A nanobody against a bacterial SDR family oxidoreductase

The starting design is a nanobody (VHH) of 114 residues, modelled against a bacterial oxidoreductase of the short-chain dehydrogenase/reductase (SDR) family. All structures here are computed, and every change in binding is a prediction rather than a measurement.

Target sequence: MDLQLSDQVVLITGGSSGIGLAAARMFAAEGAHVAIAARDGARLDAAGQSITAAGGGRSRVVALAGDLSEPEVPGRVVAEVTSALGPIDIVVNNVGLAYQARLEDLTDDKWDALWQLNVMSYIRTCRAAIPSMRARGKGTIINVSSTAGKRPSVGMPNYSVTKAAILSYSRLLADTYASDGIRSVAICPGPTTSEAWLAEGGLAQQVALSKGITREQALEATGKGRPLGRMATPDEIASMIVFAASPRAAYVTGAALSVDGGSVPVII

Starting nanobody: DVQLQESGGGLVQAGGSLRLSCAASGSISSFKAMGWWRQAPGKEREFVARINNRGDILLADSVKGRFTISIDSAENTLALQMNRLKPEDTAVYYCFATSNFDYWGQGTQVTVSS

Structure prediction before any mutation:
């Protein structure tokens, strides 16, 4: 199947690792021009080289450093991408942070900080990108949420609320801008073998500490708790991101697609 | 391969009117949207007007109430009616069409003298 993504301009936030990097590589392999934005400059450079290699000479790649929780950064990133690659056709909102916490221990500052990163980064990026999409009469927005947005994770209470907000926002975009030829689709991953889970200080280590088990036991239990009996790979999530962004999914808008190994036990 | 050709540009006095036309080599009903952009000397290309395949219109704030965009299906053309022209409307006007790909015309000069 030809995804018809050649020469499309794609911006991916949180594209230096995990799901975002996997999606960036796949877009480049389809001949799209790819911009990634994240905080860590060294990680961005390595990611940029990996994406360029995946494109095989067919893809232009730009890596932009910035903290997308800061109010001015998303607009600046969109402007820089537009200058470097041309008008943005596809936005993949994927930047975010997840951590374990008890609901009663979350301070206002923790709530506010996560809202800026997980929610306002999406809103500000879209606000900057949508005018050009409207003027051109086409665009696609992919919002990476989580299974926690559909059914709150008790262990990640503020995260769960931010991901629910993203589901509502994604639907609002679809209804507001359909007449401008803009699609908005949410992707709801389950637990994924990415840096968010696997890194030092990541979710696997946090769960292990809270339960008094090893990190390896936490990963195994997380995988076995899914109907498919394992965690997803980043490529498995990225495949659905890239497909939903493509012209092959032109009739899909306003949906919240579970890519979760059956983790959320509802039909919708 | 889609080709777009603009016509109707020229010199006009402030307060005057011009009608731009854009002919397409293929059927214009196959596009998701068509529109007009303009570029003044030393400035970046800016959006003017767009009409989609459902007839929904978007106009830049600077031209609302003065410009009208339309499709003539019988002639297979896009039109821009420009009324009450101002010197700041002076630019090269480009026809634009989009589907899976973006297509641009060569441009037509509009000059509005004071």
């Amino acid at each position: 199947m030809d995804l018809q993504l050649s020469d499309q301009v794609v911006l991916i936030t949180g594209g230096s690792s995990g799901i975002g990097l996997a999606a960036a590589r796949m877009f480049a392999a389809e001949g799209a021009h790819v911009a990634i934005a994240a905080r860590d400059g060294a990680r961005l450079d390595a990611a940029g080289q990996s994406i360029t290699a995946a494109g095989g000479g067919r893809s232009r790649v730009v890596a932009l450093a910035g903290d997308l929780s800061e109010p001015e950064v998303p607009g600046r990133v969109v402007a820089e991408v537009t200058s470097a690659l041309g008008p943005i056709d596809i936005v993949v909102n994927n930047v975010g942070l997840a951590y374990q916490a008890r609901l009663e221990d979350l301070t206002d500052d923790k709530w506010d900080a996560l809202w800026q990163l997980n929610v306002m980064s999406y809103i500000r990026t879209c606000r900057a990108a949508i005018p050009s999409m409207r003027a051109r009469g086409k665009g696609t927005i992919i919002n990476v949420s989580s299974t926690a947005g559909k059914r709150p994770s008790v262990g990640m209470p503020n995260y769960s609320v931010t991901k629910a907000a993203i589901l509502s926002y994604s639907r609002l975009l679809a209804d507001t801008y359909a007449s401008d030829g803009i699609r908005s689709v949410a992707i709801c991953p389950g637990p994924t073998t990415s840096e968010a889970w696997l890194a030092e200080g990541g979710l696997a280590q946090q769960v292990a500490l809270s339960k008094g088990i090893t990190r390896e036991q936490a990963l195994e239990a997380t995988g076995k708790g899914r109907p498919l009996g394992r965690m997803a790979t980043p490529d498995e999530i990225a495949s659905m991101i890239v497909f939903a962004a493509s012209p092959r999914a032109a009739y899909v808008t306003g949906a919240a697609l579970s890519v979760d190994g059956g983790s959320v036990p509802v039909i919708i | 391969d889609v080709q777009l050709q603009e016509s109707g540009g020229g010199l006009v006095q402030a307060g005057g009117s011009l009608r731009l036309s854009c002919a397409a080599s293929g059927s214009i009903s196959s596009f998701k949207a068509m529109g007009w952009w303009r570029q003044a000397p030393g400035k970046e290309r800016e959006f003017v007007a767009r009409i989609n395949n459902r007839g929904d219109i978007l106009l830049a704030d600077s031209v609302k109430g003065r410009f009208t965009i339309s499709i003539d299906s019988a002639e297979n053309t896009l039109a821009l009616q420009m009324n009450r022209l101002k010197p700041e409307d002076t630019a090269v006007y480009y026809c634009f069409a989009t589907s899976n790909f973006d297509y641009w015309g060569q441009g037509t000069q509009v000059t509005v003298s004071s």

Residues are numbered sequentially along each chain, not by an antibody scheme. The nanobody sits on the target's helical residues Arg134 to Arg136, Ser179 and Asp180, and on neighboring loops that carry Gln8 and Lys138. Its framework residues Trp37 and Phe47 rest against target Ala135. In CDR2, Arg50 forms a salt bridge with target Asp180 and a hydrogen bond to the backbone of target Arg134. Asn52 bonds to the backbone of target Ser179, and Leu58 lies against target Arg134.

In CDR3, Phe96 packs against target Arg136, and the backbone of Asn100 bonds to target Gln8. Thr98 and Asp102 both engage target Lys138, the first by packing and a hydrogen bond, the second by a salt bridge. Each variant mutates the running best, initially this design, and is compared with it.

Variant 1 combines p.Asp56Ser and p.Leu58Val in CDR2 with p.Asn100Ala in CDR3, and is predicted to bind more weakly. Beforehand, Asp56 only grazes target Ser179, Leu58 packs against target Arg134, and Asn100 bonds through its backbone to target Gln8. The variant has no reliable pose, so its contacts cannot be read. The shorter valine may fall short of the arginine, but the mutations cannot be judged separately.

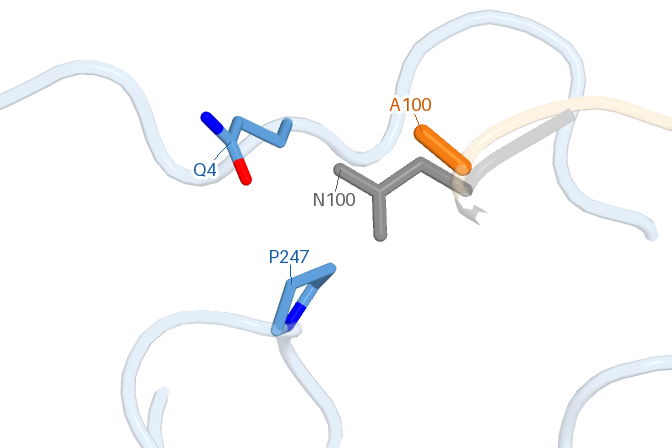
The p.Asn100Ala site near target Gln4 and Pro247, with the variant laid onto the earlier pose, shows the old side chain in gray, the new one in orange and target residues in blue. In every panel, a dashed line is a polar contact in that particular model; the text counts only contacts that most of the models share.

Variant 2, with p.Leu58Gln and p.Asp102Trp, is disfavored by the calculation and yields no trustworthy placement. Glutamine puts a polar amide where leucine lay against target Arg134, and tryptophan cannot replace the salt bridge from Asp102 to target Lys138. Either change could account for the result.

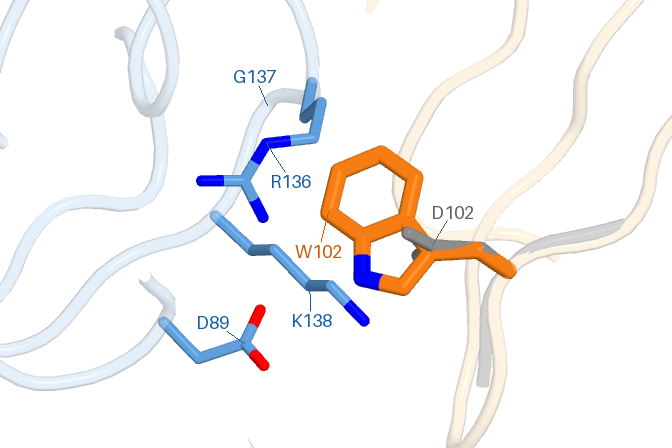
The p.Asp102Trp mutation, laid onto the earlier pose, is shown with target Asp89, Arg136, Gly137 and Lys138.

Variant 3 carries p.Thr98Ser alone and gives a large predicted gain. Threonine at this CDR3 position hydrogen-bonds to target Lys138 and packs against it. Serine keeps the packing but bonds to the backbone of target Arg136 instead, while the backbone of the nanobody's Asn100 gains a bond to target Lys138. The two side chains differ only by a methyl group, and removing it probably lets the hydroxyl and the surrounding loop settle better against the target. This variant becomes the running best.

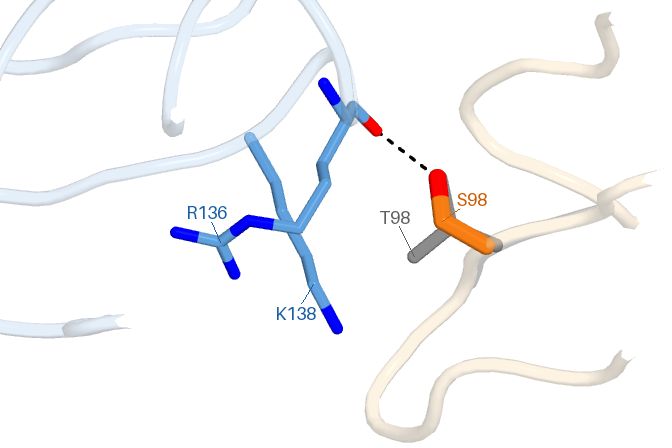
The p.Thr98Ser mutation is shown with target Arg136 and Lys138.

Variant 4 introduces p.Ala33Ser, p.Arg54Ser and p.Phe101Ile, one in each CDR, and the outcome is a predicted loss. Ala33 makes only glancing contact with target Arg136 and Gly137, whereas Ser33 bonds to the backbone of that arginine. However, Ser98 loses its own bond to the same backbone, so the two serines may compete. Ser54 has no lasting contact where Arg54 packed against target Ser179, and Ile101 merely brushes target Lys138 where Phe101 lay against target Asp7. A new hydrogen bond has to be weighed against what disappears around it.

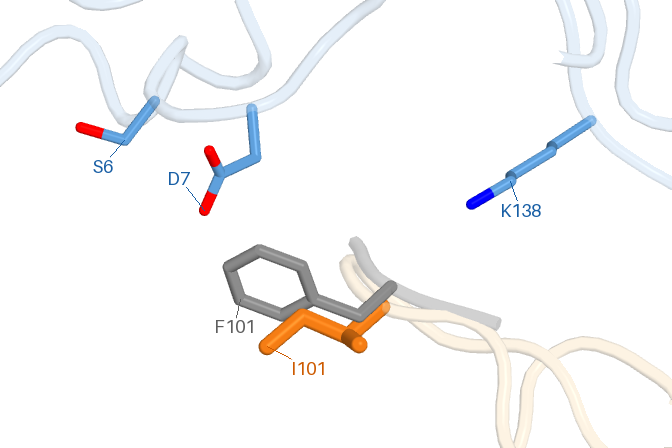
The p.Phe101Ile mutation is shown with target Ser6, Asp7 and Lys138.

Variant 5 pairs p.Ala33Ile with p.Phe101Asp and is predicted to bind much more weakly. No dependable pose emerges, so any explanation is tentative. Isoleucine may be too bulky for the space beside target Arg136 and Gly137, and aspartate brings a negative charge to a position that packed against the negative Asp7 of the target.

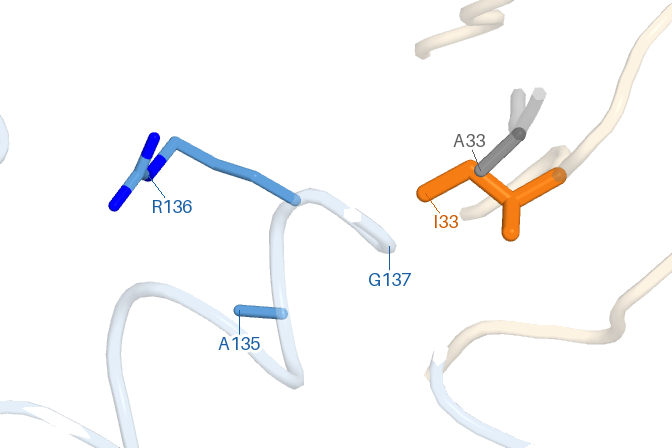
The p.Ala33Ile mutation is shown with target Ala135, Arg136 and Gly137.

Variant 6 makes the CDR2 mutations p.Arg50Ala and p.Asn52Glu. The calculation strongly disfavors it and cannot place it with confidence. Alanine can supply neither the salt bridge to target Asp180 nor the bond to the backbone of target Arg134. Glutamate replaces the amide that bonded to target Ser179 with an acid, so the pair plausibly turns attraction toward target Asp180 into repulsion.

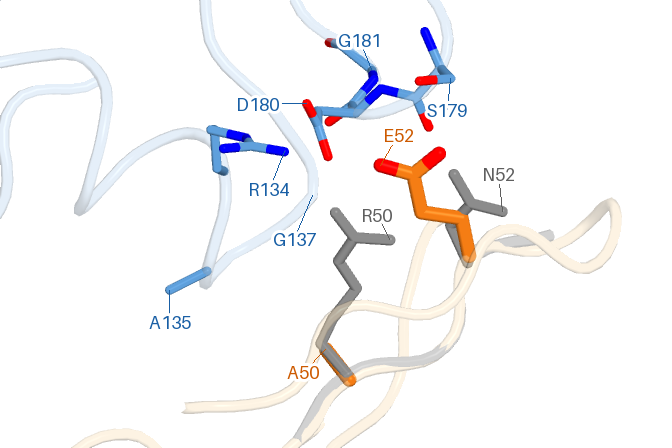
The p.Arg50Ala and p.Asn52Glu mutations, laid onto the earlier pose, are shown with target residues including Arg134, Ser179 and Asp180.

Variant 7, p.Asn100Asp, is predicted to bind more weakly. The backbone of Asn100 bonds to target Gln8 and Lys138, but Asp100 scarcely meets either. Nearby, Ser98 trades its packing against target Lys138 for a hydrogen bond and gains packing against target Arg136. Since the lost bonds at position 100 belong to the main chain, the acidic side chain seems to act indirectly, by shifting the loop.

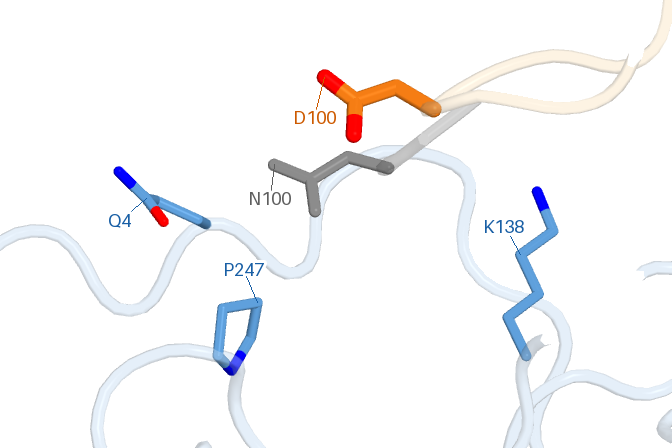
The p.Asn100Asp mutation is shown with target Gln4, Lys138 and Pro247.

Variant 8 makes the same exchange in CDR2, p.Asn52Asp, with a large predicted loss and no reliable pose. Asn52 bonds to the backbone of target Ser179. Aspartate has almost the same shape, but it cannot donate a hydrogen bond and it carries a negative charge close to target Asp180. Charge is a likely cause, which would also fit the result with glutamate in variant 6.

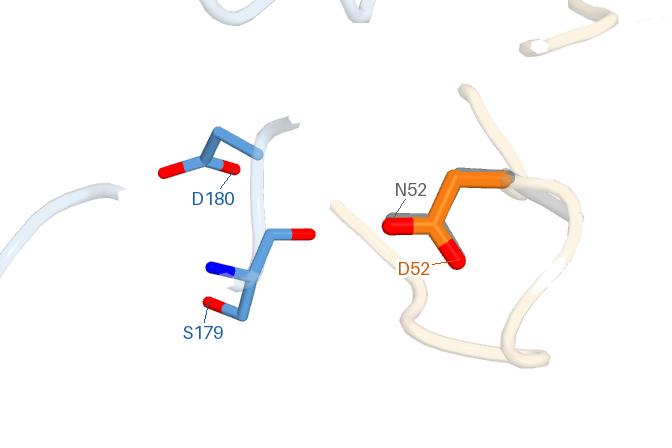
The p.Asn52Asp mutation, laid onto the earlier pose, is shown with target Ser179 and Asp180.

Variant 9 combines p.Asn52Thr with p.Phe101Arg and is favored by the calculation. Thr52 gives up the bond to target Ser179 and only skims that residue, while the nanobody's Asp56 now packs against it. Arg101 leaves the packing against target Asp7 for a faint contact with target Lys138, and Asn100 loses its backbone bond to that lysine. These contacts do not explain the gain. They do suggest that the bond from Asn52 is dispensable, and that the trouble with aspartate was its charge. Both mutations enter the running best.

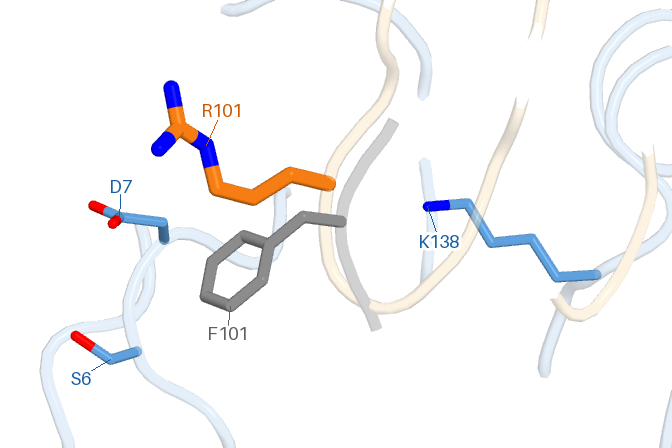
The p.Phe101Arg mutation is shown with target Ser6, Asp7 and Lys138.

Variant 10, with p.Ala33Val and the reversion p.Arg101Phe, is predicted to bind far more weakly. Val33 packs against target Arg136, which alanine hardly reached, and Phe101 finds no steady partner, losing even the arginine's light touch on target Lys138. Ser98 loses its bond to the backbone of target Arg136 and swaps packing against target Lys138 for a hydrogen bond. Asp56 no longer packs against target Ser179. Every enlargement of Ala33 so far accompanies a predicted loss, which suggests crowding beside Ser98, although none is tested alone.

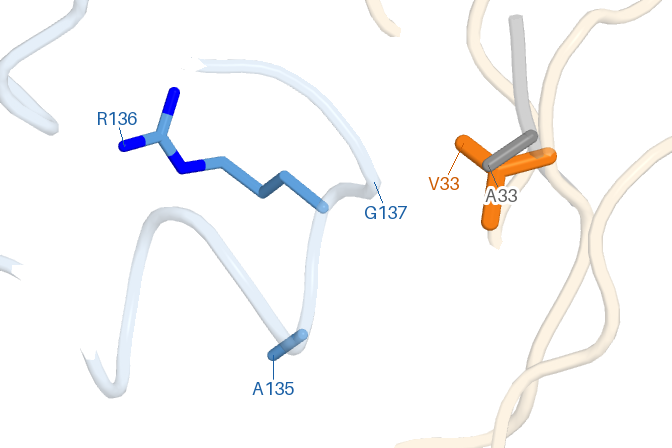
The p.Ala33Val mutation is shown with target Ala135, Arg136 and Gly137.

Variant 11 carries only p.Asp56Ser, and predicted binding is essentially unchanged. Serine keeps the aspartate's packing against target Ser179 and adds a hydrogen bond to its backbone. An exposed bond of this kind may do little more than replace one to water. The running best keeps Asp56.

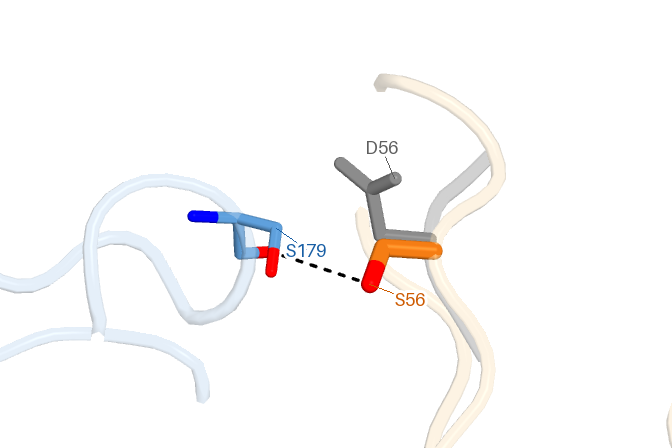
The p.Asp56Ser mutation is shown with target Ser179.

Variant 12 joins p.Asp56Ser to p.Asn100Arg and p.Arg101His, and is predicted to bind more tightly. Ser56 again adds a backbone bond to its packing against target Ser179. Asn100 bonded only to target Gln8, whereas Arg100 bonds through its backbone to both Gln8 and Lys138 of the target. Its long side chain also lies against target Gln4 and bonds to the backbone of target Ser6. His101 packs against target Asp7, in place of the arginine's slight contact with target Lys138.

Because p.Asp56Ser is neutral alone, the gain probably comes from the CDR3 pair, which engages more of the target's N-terminal loop. The shares of the two cannot be separated. All three mutations pass into the running best.

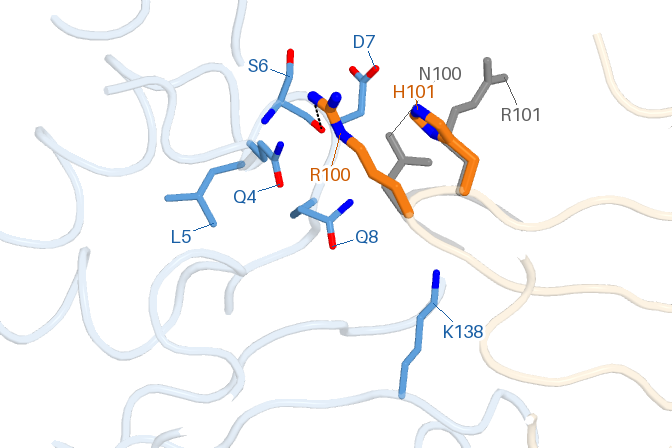
The p.Asn100Arg and p.Arg101His mutations are shown with target Gln4 through Gln8 and Lys138.

Variant 13 restores starting residues through p.Thr52Asn, p.Ser98Thr and p.His101Phe, giving a predicted loss. Asn52 regains its bond to target Ser179, Arg54 gains one to the backbone of target Ala178, and Phe101 packs against target Asp7 as histidine did. Thr98, however, bonds to target Lys138 instead of the backbone of target Arg136, and Arg100 loses its bond to target Ser6. Given variant 3, the returning methyl group at position 98 is the likeliest cause.

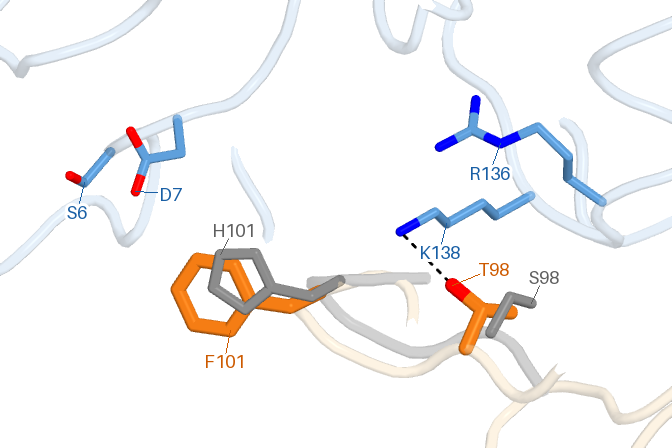
The p.Ser98Thr and p.His101Phe mutations are shown with target Ser6, Asp7, Arg136 and Lys138.

Variant 14, with p.Thr52Asn and p.Asp102Arg, is strongly disfavored by the calculation and has no credible pose. Thr52 only skims target Ser179, and asparagine there is compatible with a well-defined complex in earlier designs. Suspicion therefore falls on Arg102, which replaces the salt bridge to target Lys138 with a like charge.

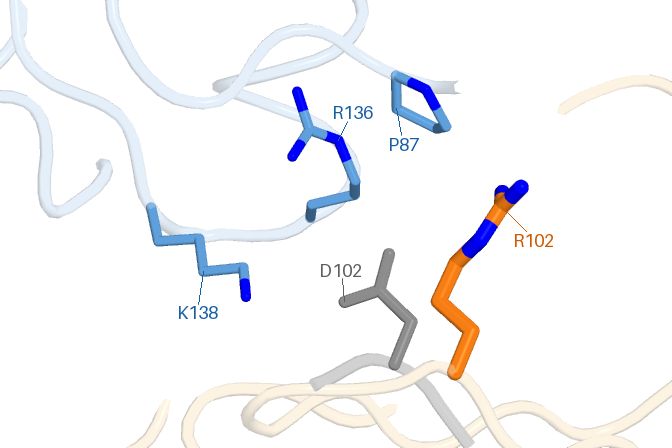
The p.Asp102Arg mutation is shown with target Pro87, Arg136 and Lys138.

Variant 15 carries p.Arg50Ser alone, and the predicted loss is large. Serine still packs against target Ala135 but lacks the arginine's salt bridge to target Asp180 and its bond to the backbone of target Arg134. The effects spread, as Trp37 leaves target Ala135, Ser56 loses its bond to target Ser179, and Arg100 loses its bond to target Gln8. New packing by Lys32 against target Gly137 and Lys138, and by Ala33 against target Arg136, does not compensate. Arg50 appears to hold the whole nanobody in position.

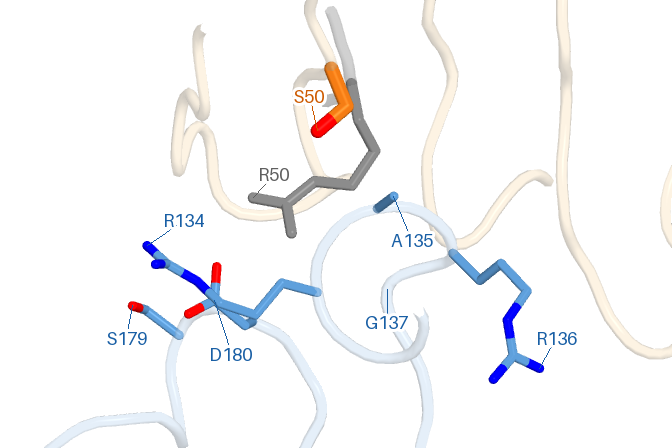
The p.Arg50Ser mutation is shown with target Arg134 through Gly137, Ser179 and Asp180.

The best design overall is variant 12, which carries p.Asn52Thr, p.Asp56Ser, p.Thr98Ser, p.Asn100Arg and p.Arg101His. It is predicted to bind much more tightly than the start, and its interface is modelled with confidence.

Final nanobody: DVQLQESGGGLVQAGGSLRLSCAASGSISSFKAMGWWRQAPGKEREFVARITNRGSILLADSVKGRFTISIDSAENTLALQMNRLKPEDTAVYYCFASSRHDYWGQGTQVTVSS

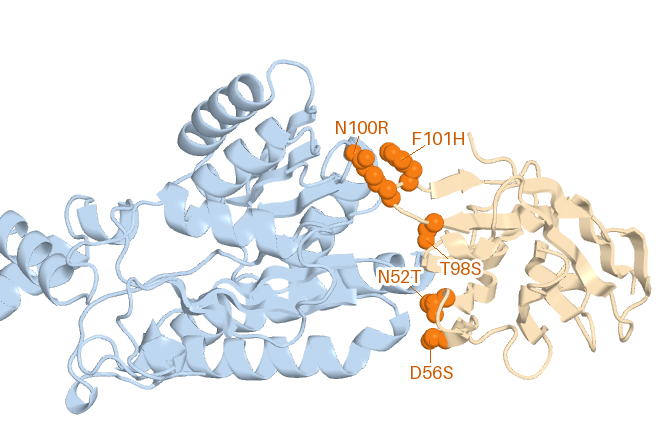
The final complex is shown with the target in pale blue, the nanobody in pale orange and the side chains that differ from the start as orange spheres.

Against this target, the predictions favor a binder with complementary charges at two sites, Arg50 facing target Asp180 and Asp102 facing target Lys138. Around these, Trp37, Phe47, Leu58 and Phe96 provide nonpolar packing along target Arg134 to Arg136. Position 98 does best with serine, whose small hydroxyl side chain reaches the backbone of target Arg136. Arg100 and His101 are favored together along the target's N-terminal loop, with the main chain of Ser99 and Arg100 bonding to target Lys138. Near target Ser179, a neutral residue such as threonine suits position 52, and position 56 accepts serine or aspartate.

The calculations argue most clearly against shortening Arg50, keeping threonine at 98, or placing aspartate at 52 or 100. With less certainty, because these mutations occur only in combinations, they also disfavor enlarging Ala33 and replacing Leu58 or Asp102.